# Side-chain replacements in a minibinder against a DUF1795 domain-containing protein

This site on a DUF1795 domain-containing protein posed a mixed chemical problem. Exposed backbone offered hydrogen bonds, while a neighboring helix presented nonpolar and aromatic surfaces among charges of both signs. A 79-residue minibinder had to cover the greasy parts without leaving buried polar groups unpartnered.

Target sequence: MNLLYDENTEGCLQKPVLTQEIKLVDGLLTARIPVLLKEMSDNGKEAYYPYEDRPEMIFADDTGECQMTFQMIDKKLGPDETGIAAEAVREYISSIYPRNELSPVHRYDKGKFQCGWFTMELEEAGESSQHVKAVLSVHNRMLLVTATFPEQDRLKWEALLKYFFDTLEETA

Starting binder sequence: MNVEKVKEVLKKKGVPFLDVILLEEDDEFIVVILIQGEDDFPEPRINKKTKEMKSAFGELKGSTEVNLKELIEVIKELL

Here is the predicted structure of the unmutated complex.
């Protein structure tokens, strides 16, 4: 009778999700991300990120469907410039994926670091996923944060990403 | 904390929600989030000994505030 709460819906977040503290940027920052994400092995990096300038910090679940990456970019960026920088990133992504739907750039300014972000929908083999790109300013340098997850987990991942942004802070 | 039991009690009380997620739990506190749509997701932090709640990371708004109070009461009953 009640189909609204089907526990057998497929997705990487079918179980209750706890978060864990991680350290980023050589220990400069801490934040909380889902505990199901594990730092990717070298073999995993070769499979999912087969290029030299891939992010050094890549986290994924056991299936590889849910991922978060963290990359400091050697680019000077002040806190007031994160929206403009996210627009530039969006424009670049749009040129690579001209047929994919991208969101407008949004701001998230309630955390300790100013953030411009947007999303892209991607469909492969009948499976839809969301790809989030977030641009932050950390000590006047650009931090690029990405997240990838199945479309069916979108609302849960939006909450998890909000928690990430809310918990991102300098290590004491 | 058994989040499925929390959801069961909320359903019996007629509280609308899409999901409940357990974000953190240790010996001292628990952080839970109530998903009701694409609006703000309040993240109460509840002390397991005192059962007092702090506003974790956001402001409460309208009907979300009412439903959050119901969630907190359910968590208190199950702690």
């Amino acid at each position: 009778m009640n189909l609204l709460y089907d526990e057998n819906t497929e997705g990487c977040l079918q179980k209750p999700v706890l978060t864990q503290e991680i350290k980023l940027v050589d220990g400069l920052l801490t934040a909380r991300i889902p505990v199901l994400l594990k730092e990717m092995s070298d073999n995993g990096k070769e499979a999912y990120y087969p290029y030299e300038d891939r992010p050094e910090m890549i986290f994924a679940d056991d299936t590889g469907e849910c991922q978060m990456t963290f990359q400091m970019i050697d680019k000077k960026l002040g806190p007031d410039e994160t929206g403009i920088a996210a627009e530039a990133v969006r424009e670049y992504i749009s040129s690579i994926y001209p047929r994919n739907e991208l969101s407008p750039v949004h701001r998230y300014d309630k955390g300790k670091f100013q953030c411009g972000w947007f999303t892209m929908e991607l469909e492969e083999a009948g499976e839809s996923s969301q790809h989030v790109k977030a641009v932050l300013s950390v000590h006047n340098r650009m931090l690029l944060v990405t997240a990838t997850f199945p479309e069916q987990d979108r609302l849960k991942w939006e909450a998890l990403l909000k928690y990430f942004f809310d918990t991102l802070e300098e290590t004491a | 904390m058994n989040v499925e039991k929390v959801k069961e009690v909320l359903k019996k009380k007629g509280v609308p929600f899409l999901d409940v997620i357990l974000l953190e739990e240790d010996d001292e506190f628990i952080v839970v989030i109530l998903i009701q749509g694409e609006d703000d997701f309040p993240e109460p932090r509840i002390n397991k000994k005192t059962k007092e709640m702090k506003s974790a990371f956001g402001e409460l708004k309208g009907s979300t505030e009412v439903n959050l109070k119901e969630l907190i009461e359910v968590i208190k009953e199950l702690l």

All structures and binding outcomes described here were computed predictions, not measurements.

At the start, the binder's first strand made backbone hydrogen bonds to target Leu18 and Thr19. Its second strand laid Val31, Ile33 and Ile35 against the target helix, and the following loop added Glu38, Phe41 and Glu43. Each step changed the best design so far and was compared with it.

## Step 1: E24P+I30L

Think of E24P+I30L as a large downgrade to predicted binding. Binder Glu24 had formed a salt bridge with target Arg32 and a hydrogen bond to target Tyr163, whereas binder Ile30 had no consistent contact. The variant could not be placed reliably on the target. Proline lacks both a carboxylate and a backbone NH, so it may have cost those interactions and distorted the strand.

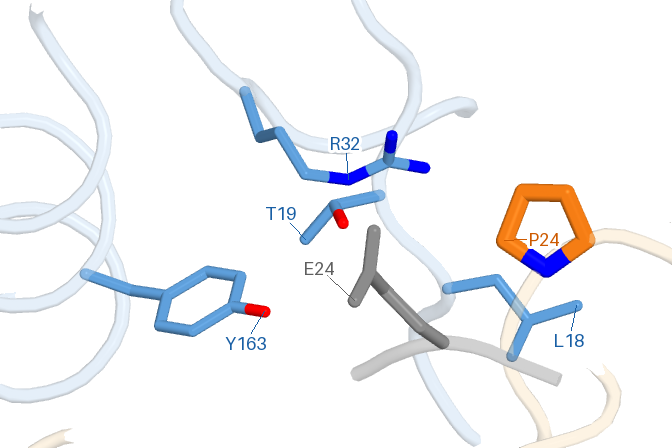
E24P overlaid on the earlier pose, with the old side chain gray, the new one orange, and target residues, including Arg32 and Tyr163, blue. Dashes in these pictures mark polar contacts in a single prediction; only those that persist from model to model count as bonds in the text.

## Step 2: E24D+D40S

The computed verdict on E24D+D40S was sharply reduced binding, with no dependable docking arrangement. Aspartate kept the charge of binder Glu24 but was one methylene shorter, perhaps too short to engage target Arg32 and Tyr163 together. Binder Asp40 had only grazed target Lys110, although replacing it could also have altered its loop.

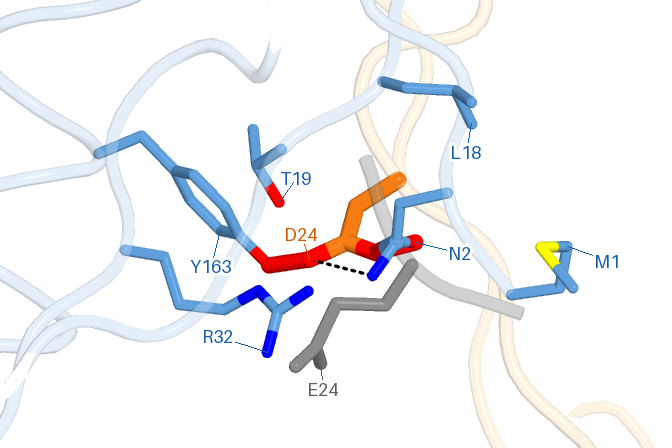
E24D shown with target Thr19, Arg32 and Tyr163.

## Step 3: V3L+E24N

What V3L+E24N produced was much weaker predicted binding, and the binder's position became uncertain. Binder Val3, in the first helix, had made no lasting target contact. Asparagine at binder position 24 could still form hydrogen bonds, but lacked the charge to pair with target Arg32, a plausible cause of the loss.

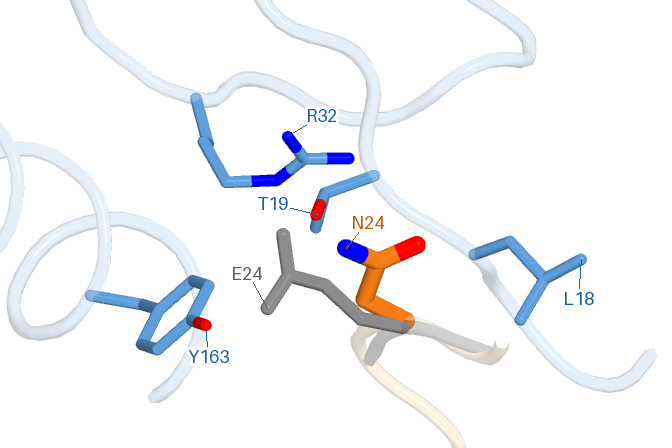
E24N laid onto the earlier pose beside target Arg32 and Tyr163.

## Step 4: L22K+I33V

Think of L22K+I33V as a steep downgrade to modelled binding. Binder Leu22 had packed against target Leu18 and paired with its backbone, while binder Ile33 had rested on target Ala159. No convincing complex emerged afterward. Adding charge at one nonpolar contact and trimming the other could each have loosened the packing.

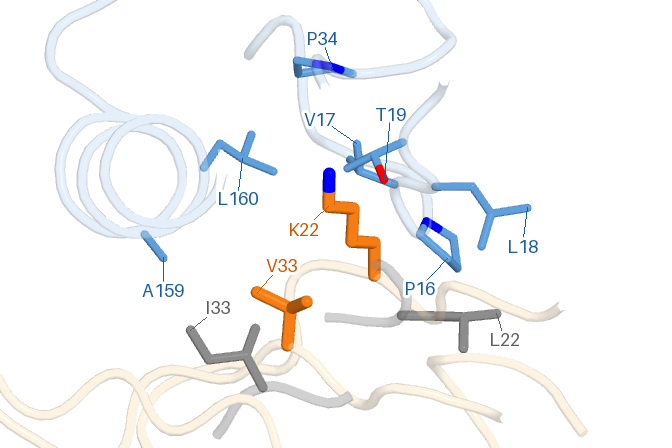
L22K+I33V superimposed on the earlier pose near target Val17, Leu18 and Ala159.

## Step 5: F17K+F41L

The verdict on F17K+F41L was greatly reduced predicted binding, without a well-defined placement. Of these two binder loop residues, only Phe41 had steadily touched the target, covering its Glu158, Ala159 and Lys162. Leucine may have been a poor substitute for that broad ring, though losing Phe17 might have disturbed the binder's own fold.

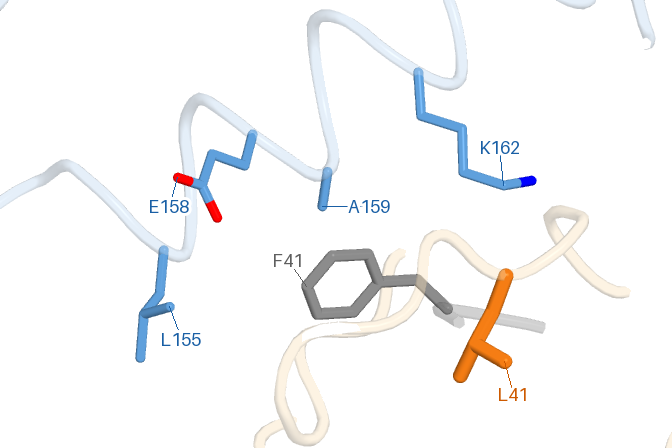
F41L overlaid on the earlier pose with target Glu158, Ala159 and Lys162.

## Step 6: I21L+L22H

I21L+L22H produced far weaker computed binding. Binder Ile21 had lain against target Val17 and Lys156, and binder Leu22 against target Leu18. The new contacts were too uncertain to read. Histidine brought polarity to a nonpolar contact, making it the more drastic chemical change, but this step alone could not separate the replacements.

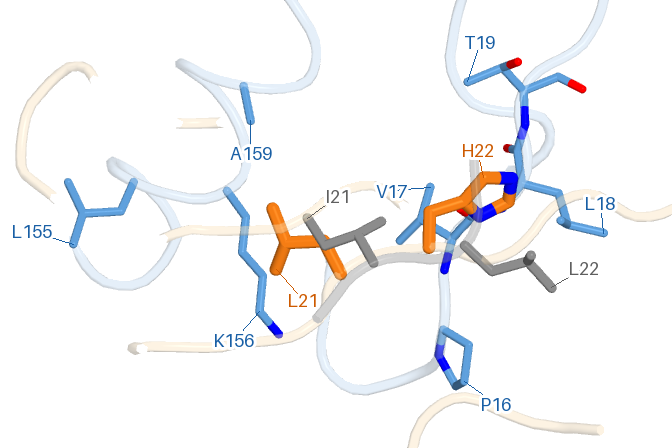
I21L+L22H laid onto the earlier pose near target Val17, Leu18 and Lys156.

## Step 7: E24N+V31T

Think of E24N+V31T as a major downgrade to expected binding. Binder Glu24 and Val31 had both leaned on target Tyr163, and the variant found no clear seat. Losing the salt bridge to target Arg32 probably hurt, and threonine may have compounded this by swapping a methyl for a hydroxyl. The starting design remained the best design so far.

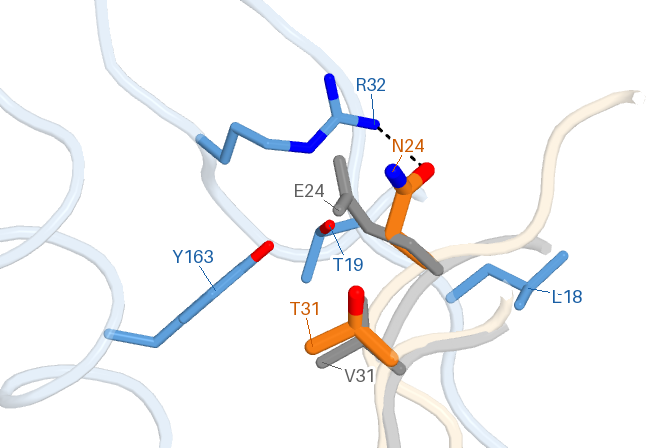
E24N+V31T shown with target Arg32 and Tyr163.

## Step 8: I21L+I35L

The verdict on I21L+I35L was improved predicted binding, and both replacements were carried forward. Binder residue 21 traded target Val17 for Leu18 while keeping Lys156, and residue 35 stayed on target Leu155 and Lys156. Binder Leu22 shifted its packing from target Leu18 to Val17, and binder Phe41 gained a backbone hydrogen bond to target Lys162.

In exchange, binder Asp19 lost its salt bridge with target Lys156, and binder Ile33 eased off target Ala159. Moving the side-chain branch outward may have let the strands settle better, though neither replacement was tested alone.

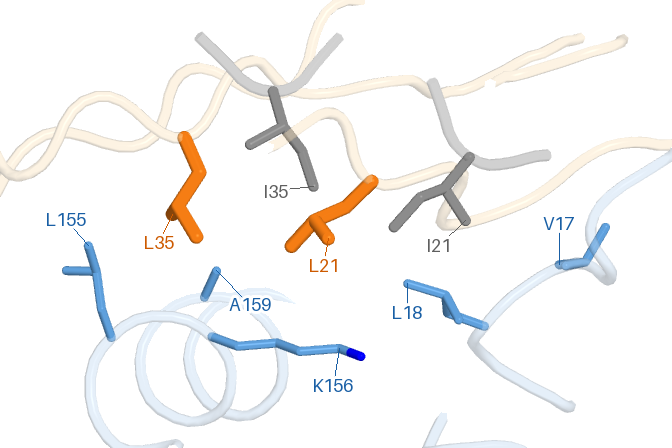
I21L+I35L shown with target Val17, Leu18, Leu155 and Lys156.

## Step 9: L18N+E65K

What L18N+E65K produced was much weaker modelled binding, with no trustworthy arrangement of the complex. Binder Leu18 had only brushed target Leu155, and binder Glu65, in the second helix, had no regular target partner. These contacts did not explain the loss.

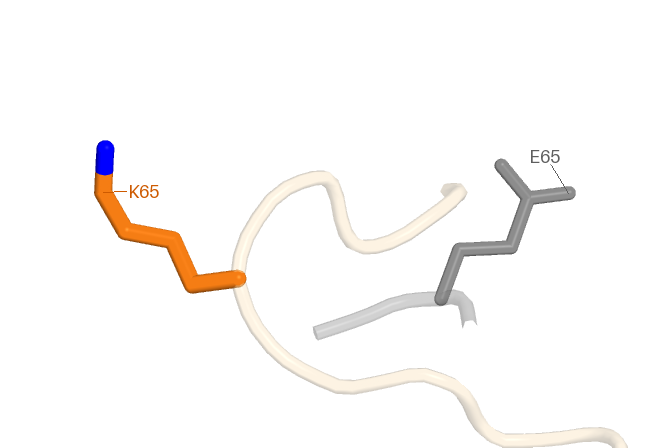
E65K overlaid on the earlier pose, with no target residue close enough to draw.

## Step 10: L18N+I33M

Think of L18N+I33M as roughly neutral for predicted binding; the pair was not kept. Two glancing contacts became fuller, with binder Asn18 against target Leu155 and binder Met33 against target Ala159 and Tyr163. Binder Leu35 meanwhile exchanged target Lys156 for Ala159. Since Asn18 was tolerated here, the charge reversal at binder position 65 looked the likelier cause of the previous loss.

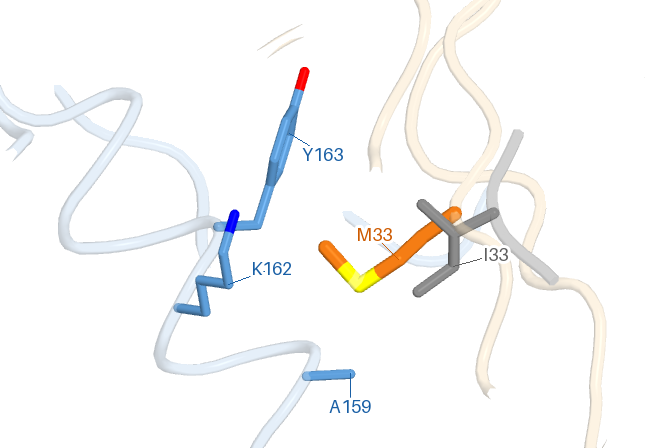
I33M shown with target Ala159, Lys162 and Tyr163.

## Step 11: I33M+A56S

The computed verdict on I33M+A56S was improved binding, making this the best design so far. Binder Met33 settled onto target Ala159, which isoleucine had only skimmed; a longer, flexible side chain may reach such a small residue more easily. Binder loop position 56 had no steady contact before or after, while binder Leu35 and Phe57 lost their packing on target Lys156 and Asp166, respectively. Met33 had also appeared in the neutral pair, so it could not take sole credit.

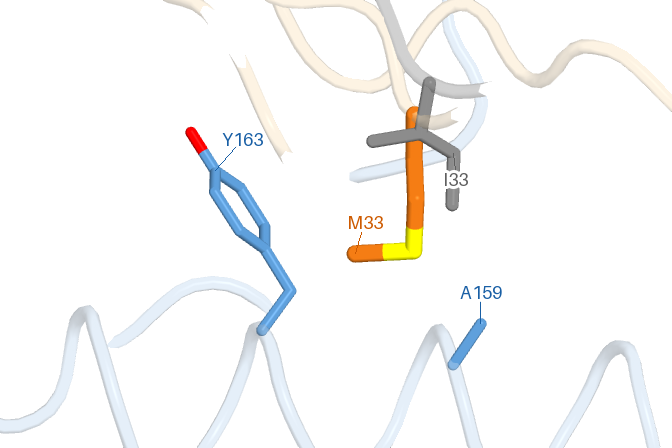
I33M shown with target Ala159 and Tyr163.

## Step 12: D19Q+E38R

D19Q+E38R produced far weaker predicted binding. The binder shifted: its Gln19 grazed target Lys156, where aspartate no longer held a contact, and its Arg38 lost glutamate's light touch on target Leu155. Both replacements made the binder more positive near target Arg154 and Lys156, which suggested an electrostatic penalty.

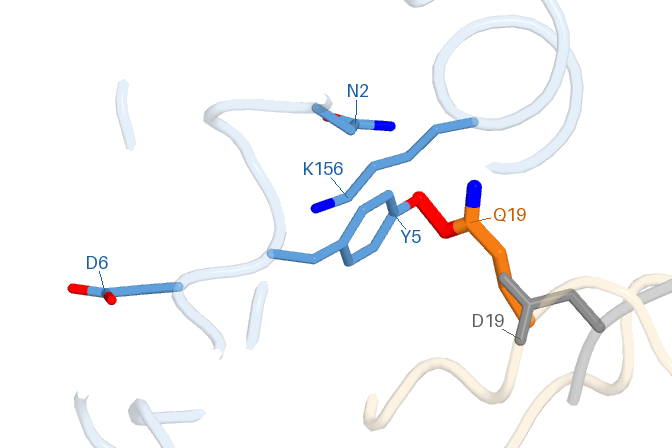
D19Q shown with target Asn2, Tyr5, Asp6 and Lys156.

## Step 13: L22I+E43L

Think of L22I+E43L as a large downgrade to computed binding. Binder Ile22 kept the backbone bond with target Leu18 but lost leucine's packing on target Pro16 and Val17. Binder Leu43 gave up glutamate's salt bridge with target Lys162 and its contact with target Tyr163. The binder moved, and although its Glu24 and Pro42 gained packing on Tyr163, its Phe41 came off much of the target helix. Either replacement could have triggered that slip.

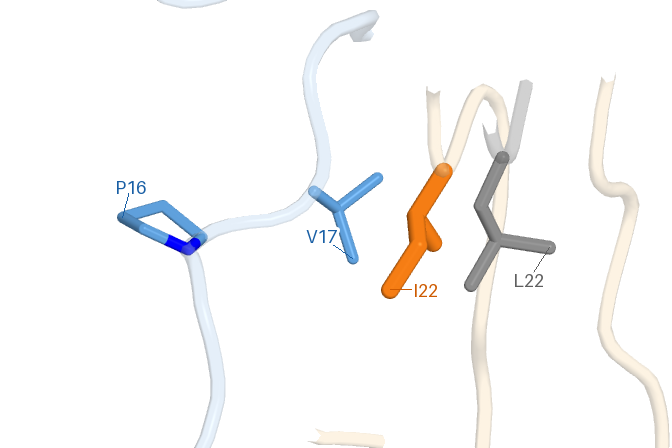
L22I shown with target Pro16 and Val17.

## Step 14: L22Y+L23Q

The verdict on L22Y+L23Q was severely reduced predicted binding, with the docking left unresolved. These binder leucines had paired with the backbone of target Leu18 and Thr19 while covering target Pro16, Val17 and Tyr163. Bulky tyrosine and polar glutamine may have spoiled the packing that supported this pairing.

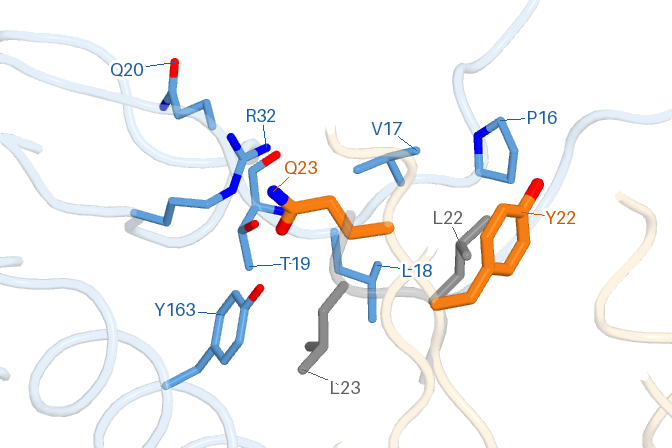
L22Y+L23Q superimposed on the earlier pose near target Pro16, Val17, Thr19 and Tyr163.

## Step 15: L18N+T64L

What L18N+T64L produced was tighter predicted binding, and both replacements were kept. Binder Asn18 rested on target Leu155, which leucine had scarcely reached. Binder Glu24 and Met33 gained packing on target Tyr163, as did binder Leu35 on target Ala159. Binder position 64 had no steady target contact in either form, but leucine might have stabilized its helix. Given Asn18's mixed history, the source of the gain remained uncertain.

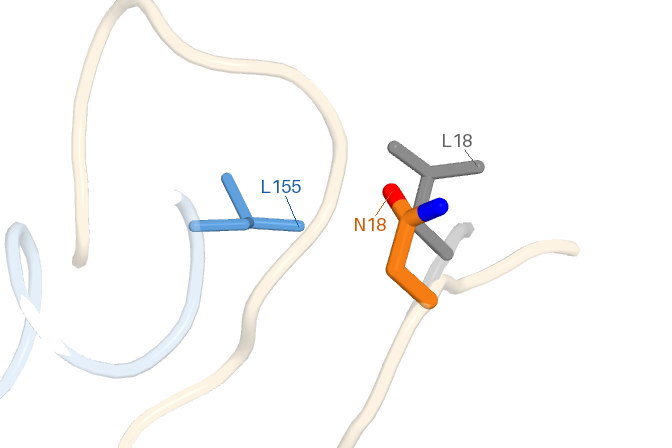
L18N shown with target Leu155.

## The resulting design

The overall best design carried L18N+I21L+I33M+I35L+A56S+T64L. It was predicted to bind far better than the start, with a confidently modelled interface.

Final binder sequence: MNVEKVKEVLKKKGVPFNDVLLLEEDDEFIVVMLLQGEDDFPEPRINKKTKEMKSSFGELKGSLEVNLKELIEVIKELL

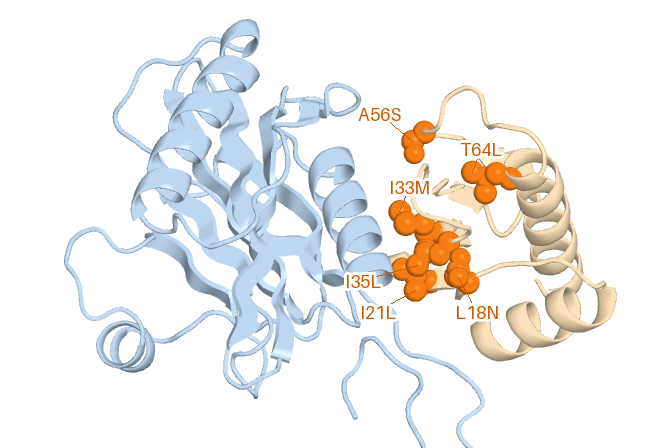
The whole final complex, with the target pale blue, the binder pale orange, and side chains that differ from the start as orange spheres.

## What this target wants from a binder

The predictions favored leucines at binder positions 21 to 23, combining nonpolar packing with backbone hydrogen bonds along target Val17 to Thr19. Beside them, binder Glu24 supplied the charge and reach for target Arg32 and Tyr163. Against the target helix, the favored design used nonpolar Val31, Met33 and Leu35 and aromatic Phe41, with its Asn18 on target Leu155. Acidic binder Glu38 and Glu43 paired with target Arg154 and Lys162, respectively.

The predictions disfavored variants that shortened or neutralized binder Glu24, replaced Leu22 even with isoleucine, made positions 23 or 31 polar, shrank positions 33 or 41, or removed acids near the target's basic residues. Because replacements always came in pairs, each single-position preference remained an inference.